The target is a rhodanese domain-containing protein from Lactobacillus: MHKISTKTLKKILLDNPNIHLIDVRTPIEFAFGHVPESINFPVEEINQFNFPKDDKYYFICHAGSRAKHACNQLQKRGYTNITHVTDGFSSWNGEVESGF

The starting binder is an antibody Fv, with heavy and light variable domains: VH: DVQLQESGPSLVKPSQTLSLTCSVTGDSITSDFWSWIRKFPGNRLEYMGYVYYTGKVYYNPSLKSRISITRDTSKNQYYLDLNSVTTEDTATYYCANGPGEYWGQGTLVTVSA VL: DIVLTQSPATLSVTPGNSVSLSCRASQSVGLYMHWYQQKSHESPRLLIKYVDKLESGIPSRFRGRGRGTRFRLSINSVETEDFGMYFCQQDRTLPATFGGGTKLEIK

Co-folded model of the target and the binder:
Amino acid sequence: MHKISTKTLKKILLDNPNIHLIDVRTPIEFAFGHVPESINFPVEEINQFNFPKDDKYYFICHAGSRAKHACNQLQKRGYTNITHVTDGFSSWNGEVESGF
Amino acid sequence: DVQLQESGPSLVKPSQTLSLTCSVTGDSITSDFWSWIRKFPGNRLEYMGYVYYTGKVYYNPSLKSRISITRDTSKNQYYLDLNSVTTEDTATYYCANGPGEYWGQGTLVTVSA
Amino acid sequence: DIVLTQSPATLSVTPGNSVSLSCRASQSVGLYMHWYQQKSHESPRLLIKYVDKLESGIPSRFRGRGRGTRFRLSINSVETEDFGMYFCQQDRTLPATFGGGTKLEIK
């Protein structure tokens, strides 16, 4: 499992905006603001995550703990290319999109 | 220990603005979601809107043209303004944190000529 | 808006008996279903969040179950302090919404 900061994530998104960024916060947290083009997949539903195992995924939550849990669960299920965004959306200073 | 307390008038005339204050102690209003909820006669509950820790607000679309939620972080208070009220706005008004763990006592506001 | 339909509207029970209250959502709310109790002259009190997570200080005779669109609150061996209104509430989709309530009353 790889680890990056939101500062590094911002640089990665400038170079490649099409990465798979998974936001594991609640639907309401996501609706109030999220990293543009991220996908909301709440940690409470992580056992239903069925995206292709050989793709690269980045996981973000509010402050890091929920994303770490999601990453650990998915590693146990055979996902091998997982990156944890350790400082979370609370540290994000880039563009923000809302669902309302 | 988080406590919320609503304050404001108990009687408002039709067409006026209903203004309420929620005072929060035991936590900062910059650390959570905060909401206004009302309970109509007949036991129907309605979320009116939310203010997020960033200051961003969400209004129930049924109220969008009439509602304003603001806050004063230095006083640890957030506010409800509901414009152009009618008798159908008569309800008990509550403030609460986003998860619904803490609620104010509620304040009955009657809209009557 | 997601409509939550609670049944029955009123449930009369003798203390010591068990009851089950129903909540149905007009579309899936996943696990984002919560239960509140409101007694006369009191504010709503959160009992259960995320379908089945009992809040601190809530007696174990309260249990929640369900998923998607169908949810139930069970109270085993109803006690006199349990009488009052019960509401389900979803926060999967904004605006969050409440059910119409079930009144639990003494038989």

The site has a hydrophobic patch, made of target Pro27, Ile28, Phe32 and Phe100, along with polar residues that include Glu29, His62 and the acidic pair Glu44 and Glu45. Binder residues are always labelled heavy or light, and are numbered sequentially along each chain rather than by an antibody scheme. Nothing here is measured: the structures are computed, and each outcome reflects how a prediction model rates the interface.

## Round 1: Three new rings

The first edits are heavy Y52W + heavy Y53H + light D91Y, at residues that touch target Phe32, His62 and Ile28, respectively. For this binder, the trio is predicted to hinder binding, so the starting design remains the running best. The variant has no reliable placement on the target. Crowding by the two enlarged side chains is one possible cause.

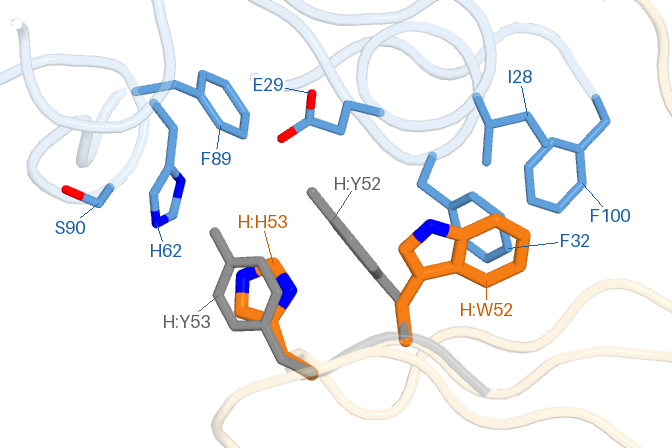
Heavy Y52W + heavy Y53H overlaid on the earlier pose, with old side chains gray, new ones orange and target residues, including Phe32 and His62, blue. In every panel, a dashed line is a polar contact in that particular model; the text follows the consensus of the predictions, so the two can differ.

## Round 2: Smaller side chains

Heavy F33L + light R92N + light L94A shrinks three residues that together cover target Pro27, Ile28, Glu29, Phe32 and Phe100. The modelled interface rates far below that of the running best, and no dependable pose emerges. Too much hydrophobic contact may be lost at once, though no single edit can be blamed.

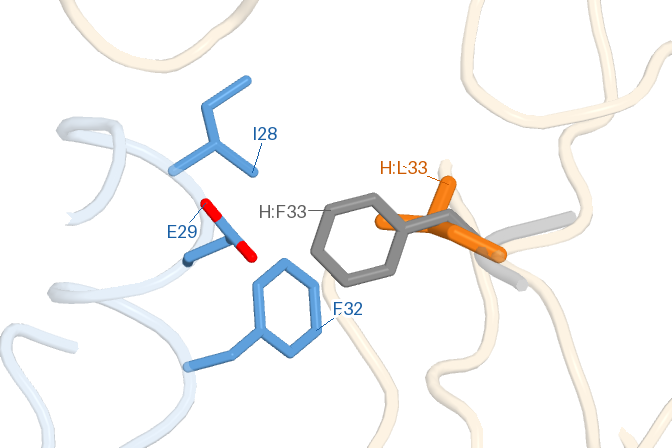
Heavy F33L overlaid on the earlier pose, beside target Ile28, Glu29 and Phe32.

## Round 3: Rearranging the light loops

Next comes light L31Y + light Y32L + light D91I. Light Leu31 touches target Glu44, light Tyr32 hydrogen-bonds to that glutamate and rests on target Pro27 and Pro42, and light Asp91 meets target Ile28. The predicted binding verdict: much worse. With no trustworthy complex to inspect, a poorer fit of the light loops is only a guess.

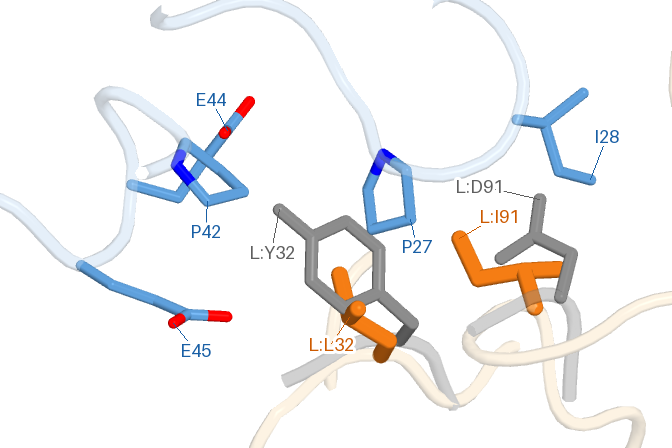
Light Y32L + light D91I superimposed on the earlier pose, near target Pro27, Ile28, Pro42 and Glu44.

## Round 4: Adding an arginine

In heavy Y53R + heavy V57I + light V51A, heavy Tyr53 starts against target His62, heavy Val57 grazes target Phe32 and Phe100, and light Val51 makes no lasting contact. In silico, the set should leave affinity about the same, and it is not kept.

Heavy Arg53 still lies against target His62, while target Glu45 gains a hydrogen bond to the light Leu31 backbone and contact with light Tyr32. These additions bring no clear benefit.

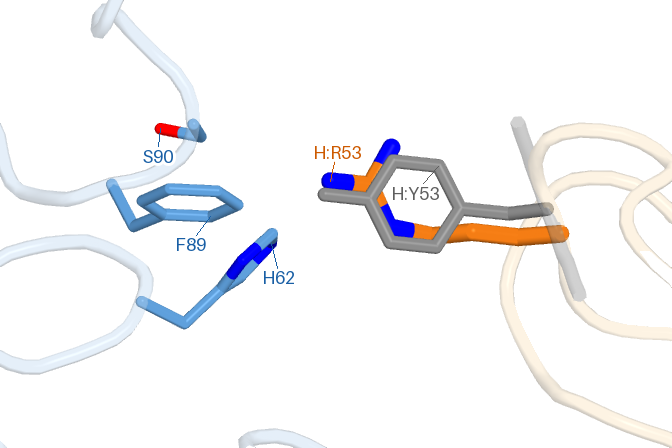
Heavy Y53R with target His62, Phe89 and Ser90.

## Round 5: One edit in each heavy loop

Heavy F33L + heavy Y53R + heavy P99G revisits two edits and adds a third. Heavy Phe33 touches target Ile28, Glu29 and Phe32, heavy Tyr53 touches target His62, and heavy Pro99 has no regular partner. For this binder, the combination is expected to help binding, and it becomes the running best.

Heavy Leu33 keeps only target Phe32. Heavy Arg53 now forms a salt bridge with target Glu29 and a hydrogen bond to His62, and the light Leu31 backbone bonds to target Glu45. The arginine lacks that bridge in round 4, so the smaller leucine or flexible glycine may help it reach.

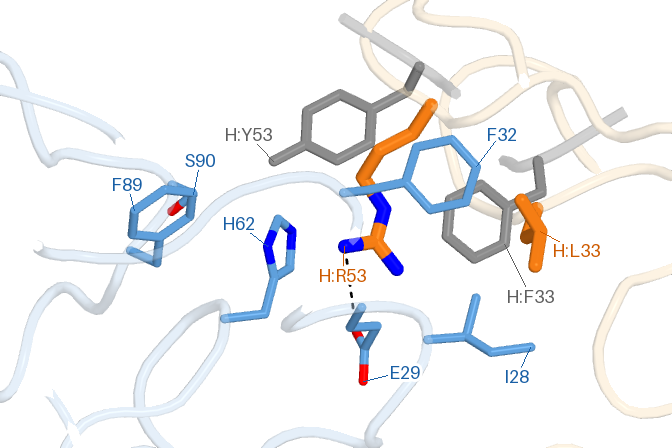
Heavy Y53R + heavy F33L among target Ile28, Glu29, Phe32 and His62.

## Round 6: Neighbours in the second heavy loop

Heavy Y52H + heavy R53Y replaces a ring on target Phe32 and the arginine holding target Glu29 and His62. The computed interface is likely worse than that of the running best, which stays.

Heavy His52 still meets target Phe32, but heavy Tyr53 only brushes His62, and light Leu31 lets go of target Glu45. Those losses and the missing Glu29 bridge may outweigh two gains: heavy Tyr50 against target Phe32, and a salt bridge from light Arg92 to target Glu45.

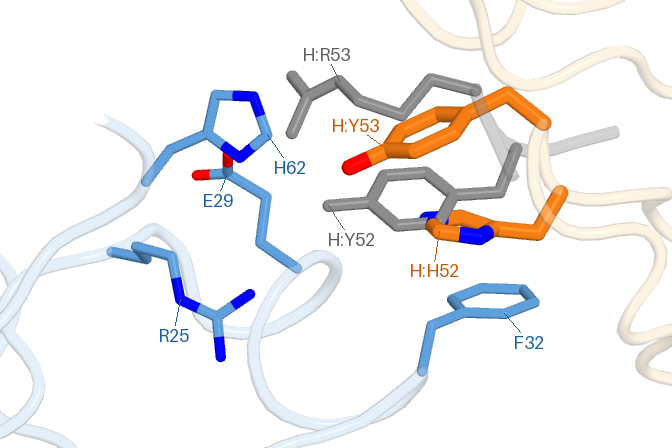
Heavy R53Y + heavy Y52H near target Arg25, Glu29, Phe32 and His62.

## Round 7: Moving a positive charge

The edits are heavy Y50W + heavy K56N + light Y32R. Heavy Tyr50 skims target Phe32, heavy Lys56 lies along target Phe32 and Phe100, and light Tyr32 spans target Pro27, Pro42 and Glu44. The computed verdict on binding: sharply worsened. Arginine looks like a natural partner for the target's glutamates, but the variant finds no convincing pose, leaving the cause unresolved.

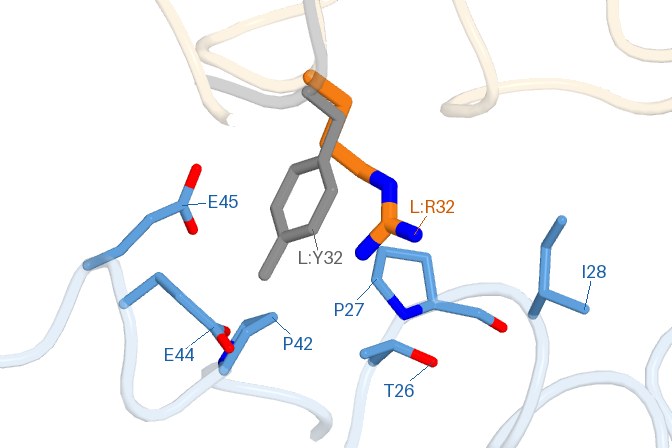
Light Y32R overlaid on the earlier pose, near target Pro27, Pro42, Glu44 and Glu45.

## Round 8: Isoleucine and tryptophan

Light Y32I + light L94W changes that same tyrosine and a leucine touching target Ile28 and Phe100. In silico, the pair should lower affinity greatly. The new contacts are uncertain. Tryptophan may be too large for the leucine's place, or branched isoleucine may sit poorly on the target's prolines.

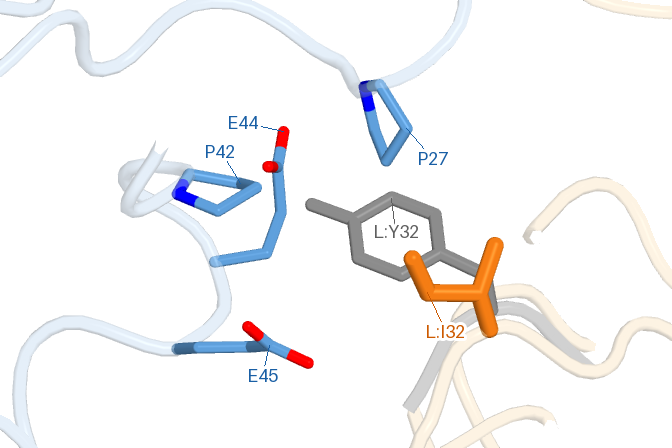
Light Y32I set onto the earlier pose, beside target Pro27, Pro42, Glu44 and Glu45.

## Round 9: Leucine, lysine and threonine

Heavy Y52L + heavy R53K + light D91T alters the partners of target Phe32, of Glu29 and His62, and of Ile28, in that order. For this binder, the set is predicted to hinder binding severely, and it yields no settled complex. Lysine keeps arginine's charge but not its hydrogen-bonding geometry, which could matter, as could either other edit.

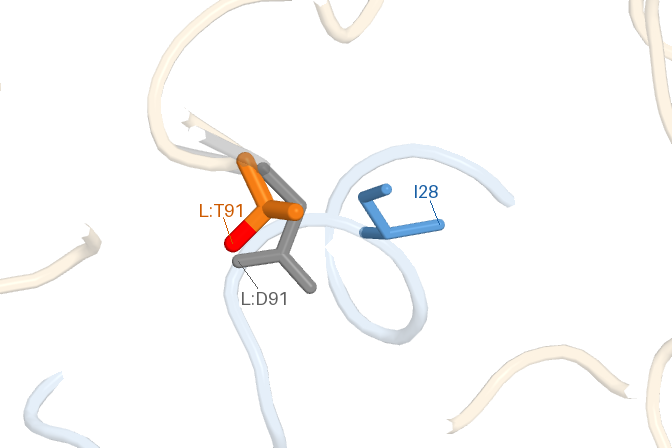
Light D91T superimposed on the earlier pose, next to target Ile28.

## Round 10: Tyrosine and methionine

Heavy R53Y + light Y32M replaces the arginine bonded to target Glu29 and His62, and the tyrosine that covers the target's prolines and bonds to its Glu44. The modelled interface rates far above that of the running best, and both edits carry forward.

Light Met32 lies across target Pro27, Pro42 and Glu45, and heavy Tyr53 rests on target His62. Heavy Tyr50 again meets target Phe32, and light Arg92 bridges to target Glu45. Round 6 also includes heavy R53Y yet loses, which points to methionine, although keeping heavy Tyr52 may matter too. A flexible, unbranched chain plausibly follows this surface better than a ring.

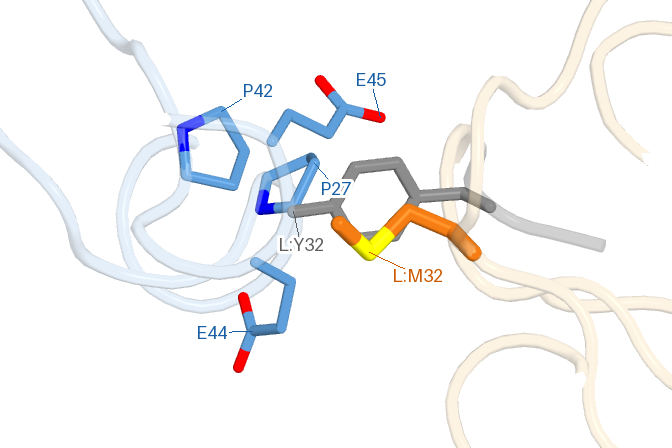
Light Y32M with target Pro27, Pro42, Glu44 and Glu45.

## Round 11: One ring out, one ring in

Now comes heavy Y58V + light G30N + light M32F. Heavy Tyr58 contacts target Phe32 and Phe100, light Gly30 grazes target Glu45, and light Met32 covers that glutamate and the target's prolines. The predicted binding verdict: much worse, with no reliable pose. Valine may fall short of the target's rings, or the first light loop may need its flexible residues.

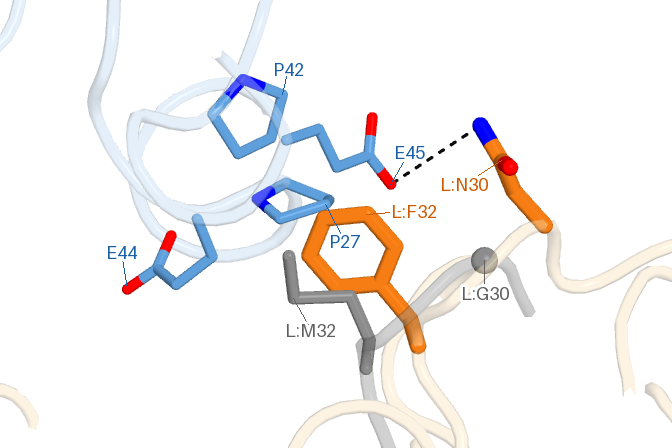
Light M32F + light G30N near target Pro27, Pro42, Glu44 and Glu45.

## Round 12: Two hydroxyl groups

Heavy Y58F + light Y50F removes the hydroxyls from two tyrosines, the first on target Phe32 and Phe100, the second on target Glu44. In silico, this should hardly alter affinity, and the running best stays.

Both rings keep their partners, light Phe50 adds target Thr26, and light Leu94 reaches target Phe32. The rings probably matter more than their hydroxyls.

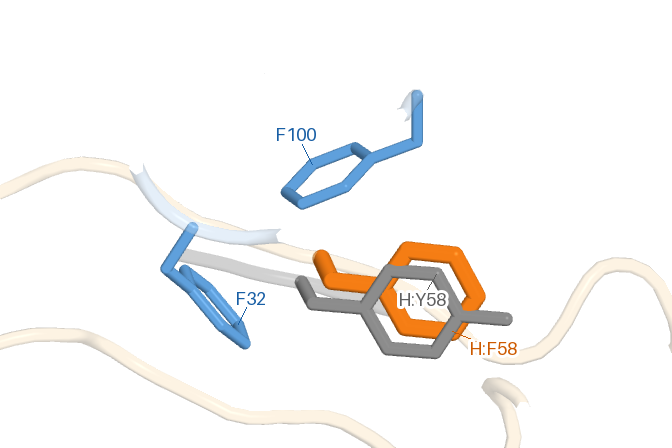
Heavy Y58F beside target Phe32 and Phe100.

## Round 13: Two isoleucines and an arginine

Heavy Y53I + heavy K56R + light L94I changes the residues on target His62, on Phe32 and Phe100, and on Ile28 and Phe100. For this binder, the trio is predicted to be roughly binding-neutral, and it is not adopted.

Heavy Arg56 retains its packing and adds hydrogen bonds to target Ser98 and the Phe32 backbone. Light Ile94 adds target Phe32, while heavy Ile53 scarcely reaches target His62. Gains and losses may cancel.

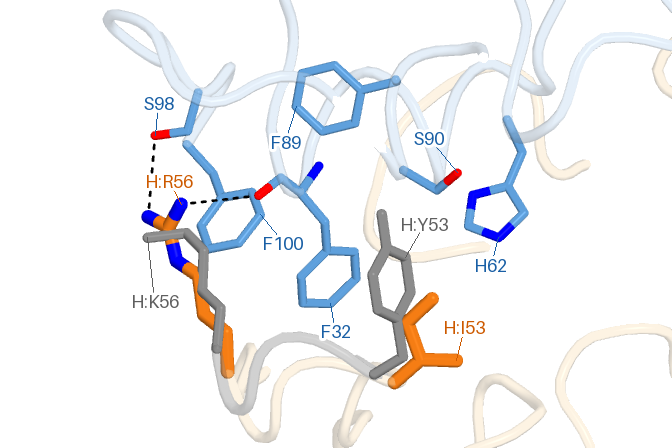
Heavy K56R + heavy Y53I among target Phe32, His62, Ser98 and Phe100.

## Round 14: A shift in charge

The edits are heavy Y52E + light D91E + light R92L. Heavy Tyr52 touches target Glu29 and Phe32, light Asp91 touches target Ile28, and light Arg92 rests on target Pro27 while bridging to Glu45. The computed interface is likely far worse than that of the running best. No clear pose results, but repulsion is a reasonable suspect, since the binder grows more negative opposite an acidic site.

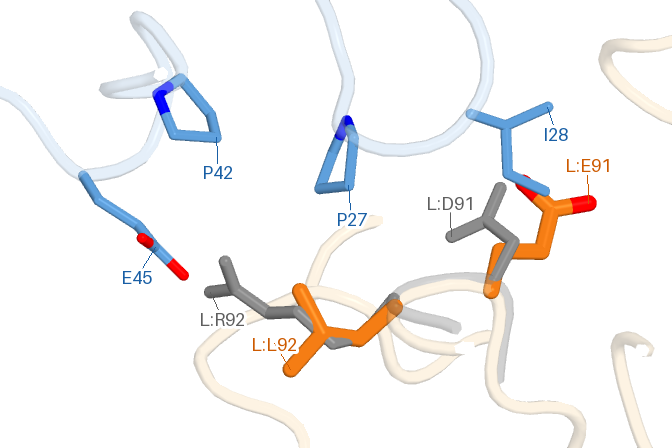
Light R92L + light D91E overlaid on the earlier pose, near target Pro27, Ile28 and Glu45.

## Round 15: Beside the contact residues

In heavy D32G + heavy V57I + light M33F, heavy Val57 just brushes target Phe32 and Phe100, and the other two residues make no consistent contact. The predicted binding verdict: improved, giving a new running best.

The replacements touch the target no more than before, but light Met32 gains target Glu44 and light Leu94 gains target Phe32. The effect is probably indirect, through loop shape or the removal of a negative charge, and cannot be assigned to one edit.

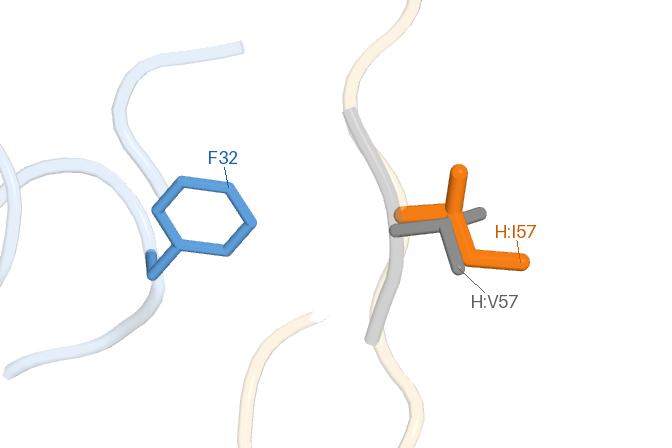
Heavy V57I with target Phe32.

## Round 16: Aromatic substitutions

Next is heavy Y53F + light L31F + light L94Y. Heavy Tyr53 sits on target His62, light Leu31 touches target Glu45 and bonds to it through the backbone, and light Leu94 contacts target Ile28, Phe32 and Phe100. In silico, the set should lower affinity steeply. The placement is uncertain, but as in round 8, a ring at light position 94 may be too bulky.

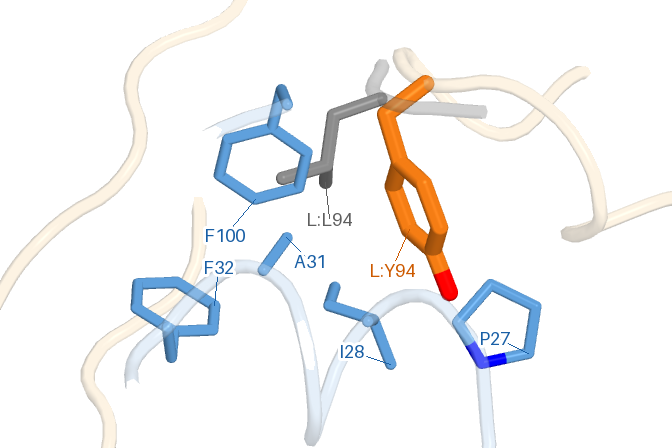
Light L94Y among target Pro27, Ile28, Ala31, Phe32 and Phe100.

## Round 17: Lysine and tryptophan

Heavy Y53K + heavy K56W replaces the ring on target His62 and the lysine along target Phe32 and Phe100. For this binder, the pair is expected to hinder binding badly, and no credible pose appears. Heavy position 53 accepts several side chains in other rounds, so suspicion falls on the bulky tryptophan, though both variants with heavy Lys53 fare poorly.

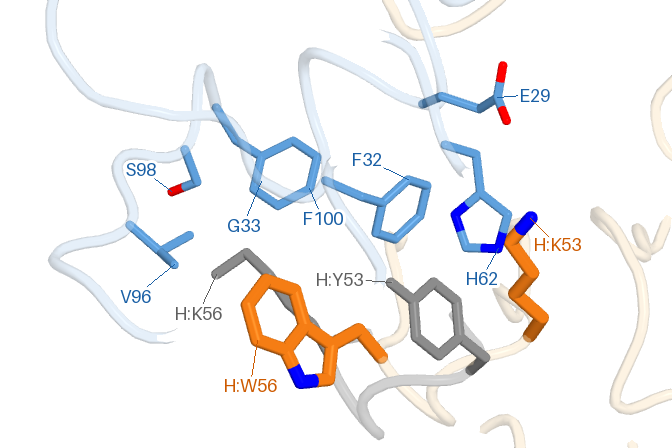
Heavy K56W + heavy Y53K near target Glu29, Phe32, His62 and Phe100.

## What the predictions favor

The overall best is the design from round 15: VH: DVQLQESGPSLVKPSQTLSLTCSVTGDSITSGLWSWIRKFPGNRLEYMGYVYYTGKIYYNPSLKSRISITRDTSKNQYYLDLNSVTTEDTATYYCANGGGEYWGQGTLVTVSA VL: DIVLTQSPATLSVTPGNSVSLSCRASQSVGLMFHWYQQKSHESPRLLIKYVDKLESGIPSRFRGRGRGTRFRLSINSVETEDFGMYFCQQDRTLPATFGGGTKLEIK

It carries heavy D32G + heavy F33L + heavy V57I + heavy P99G + light Y32M + light M33F. Its interface is confidently modelled and predicted to be far better than the starting one.

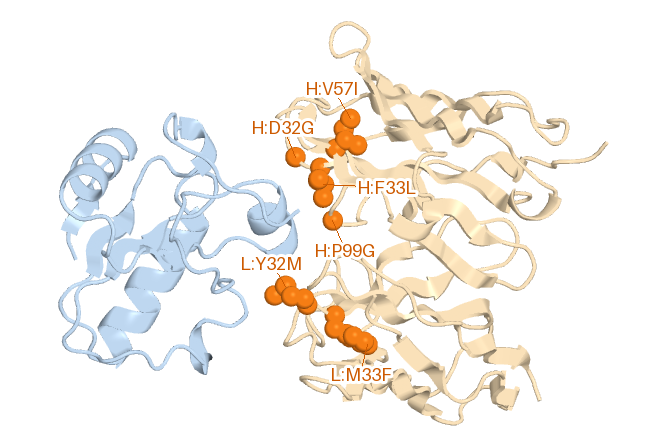
The final complex, with the target pale blue, the binder pale orange and side chains that differ from the start as orange spheres.

The predictions favor surrounding target Phe32 with heavy Leu33 and rings at heavy positions 50, 52 and 58, with heavy Tyr52 also hydrogen-bonding to target Arg25. Heavy position 58 takes tyrosine or phenylalanine, and heavy position 56 a long lysine or arginine. Leucine or isoleucine at light position 94 suits target Ile28, Phe32 and Phe100. Heavy Tyr53 covers target His62, though that position is more permissive.

Around the target's prolines and acidic pair, they favor flexible light Met32, a backbone hydrogen bond from light Leu31, a ring at light position 50 and a salt bridge from light Arg92.

Because every round combines edits, the warnings are tentative. The predictions argue against large rings at light position 94 or heavy position 56, replacing heavy Tyr52 or light Asp91, trimming several contact residues together, and adding negative charge opposite the target's glutamates.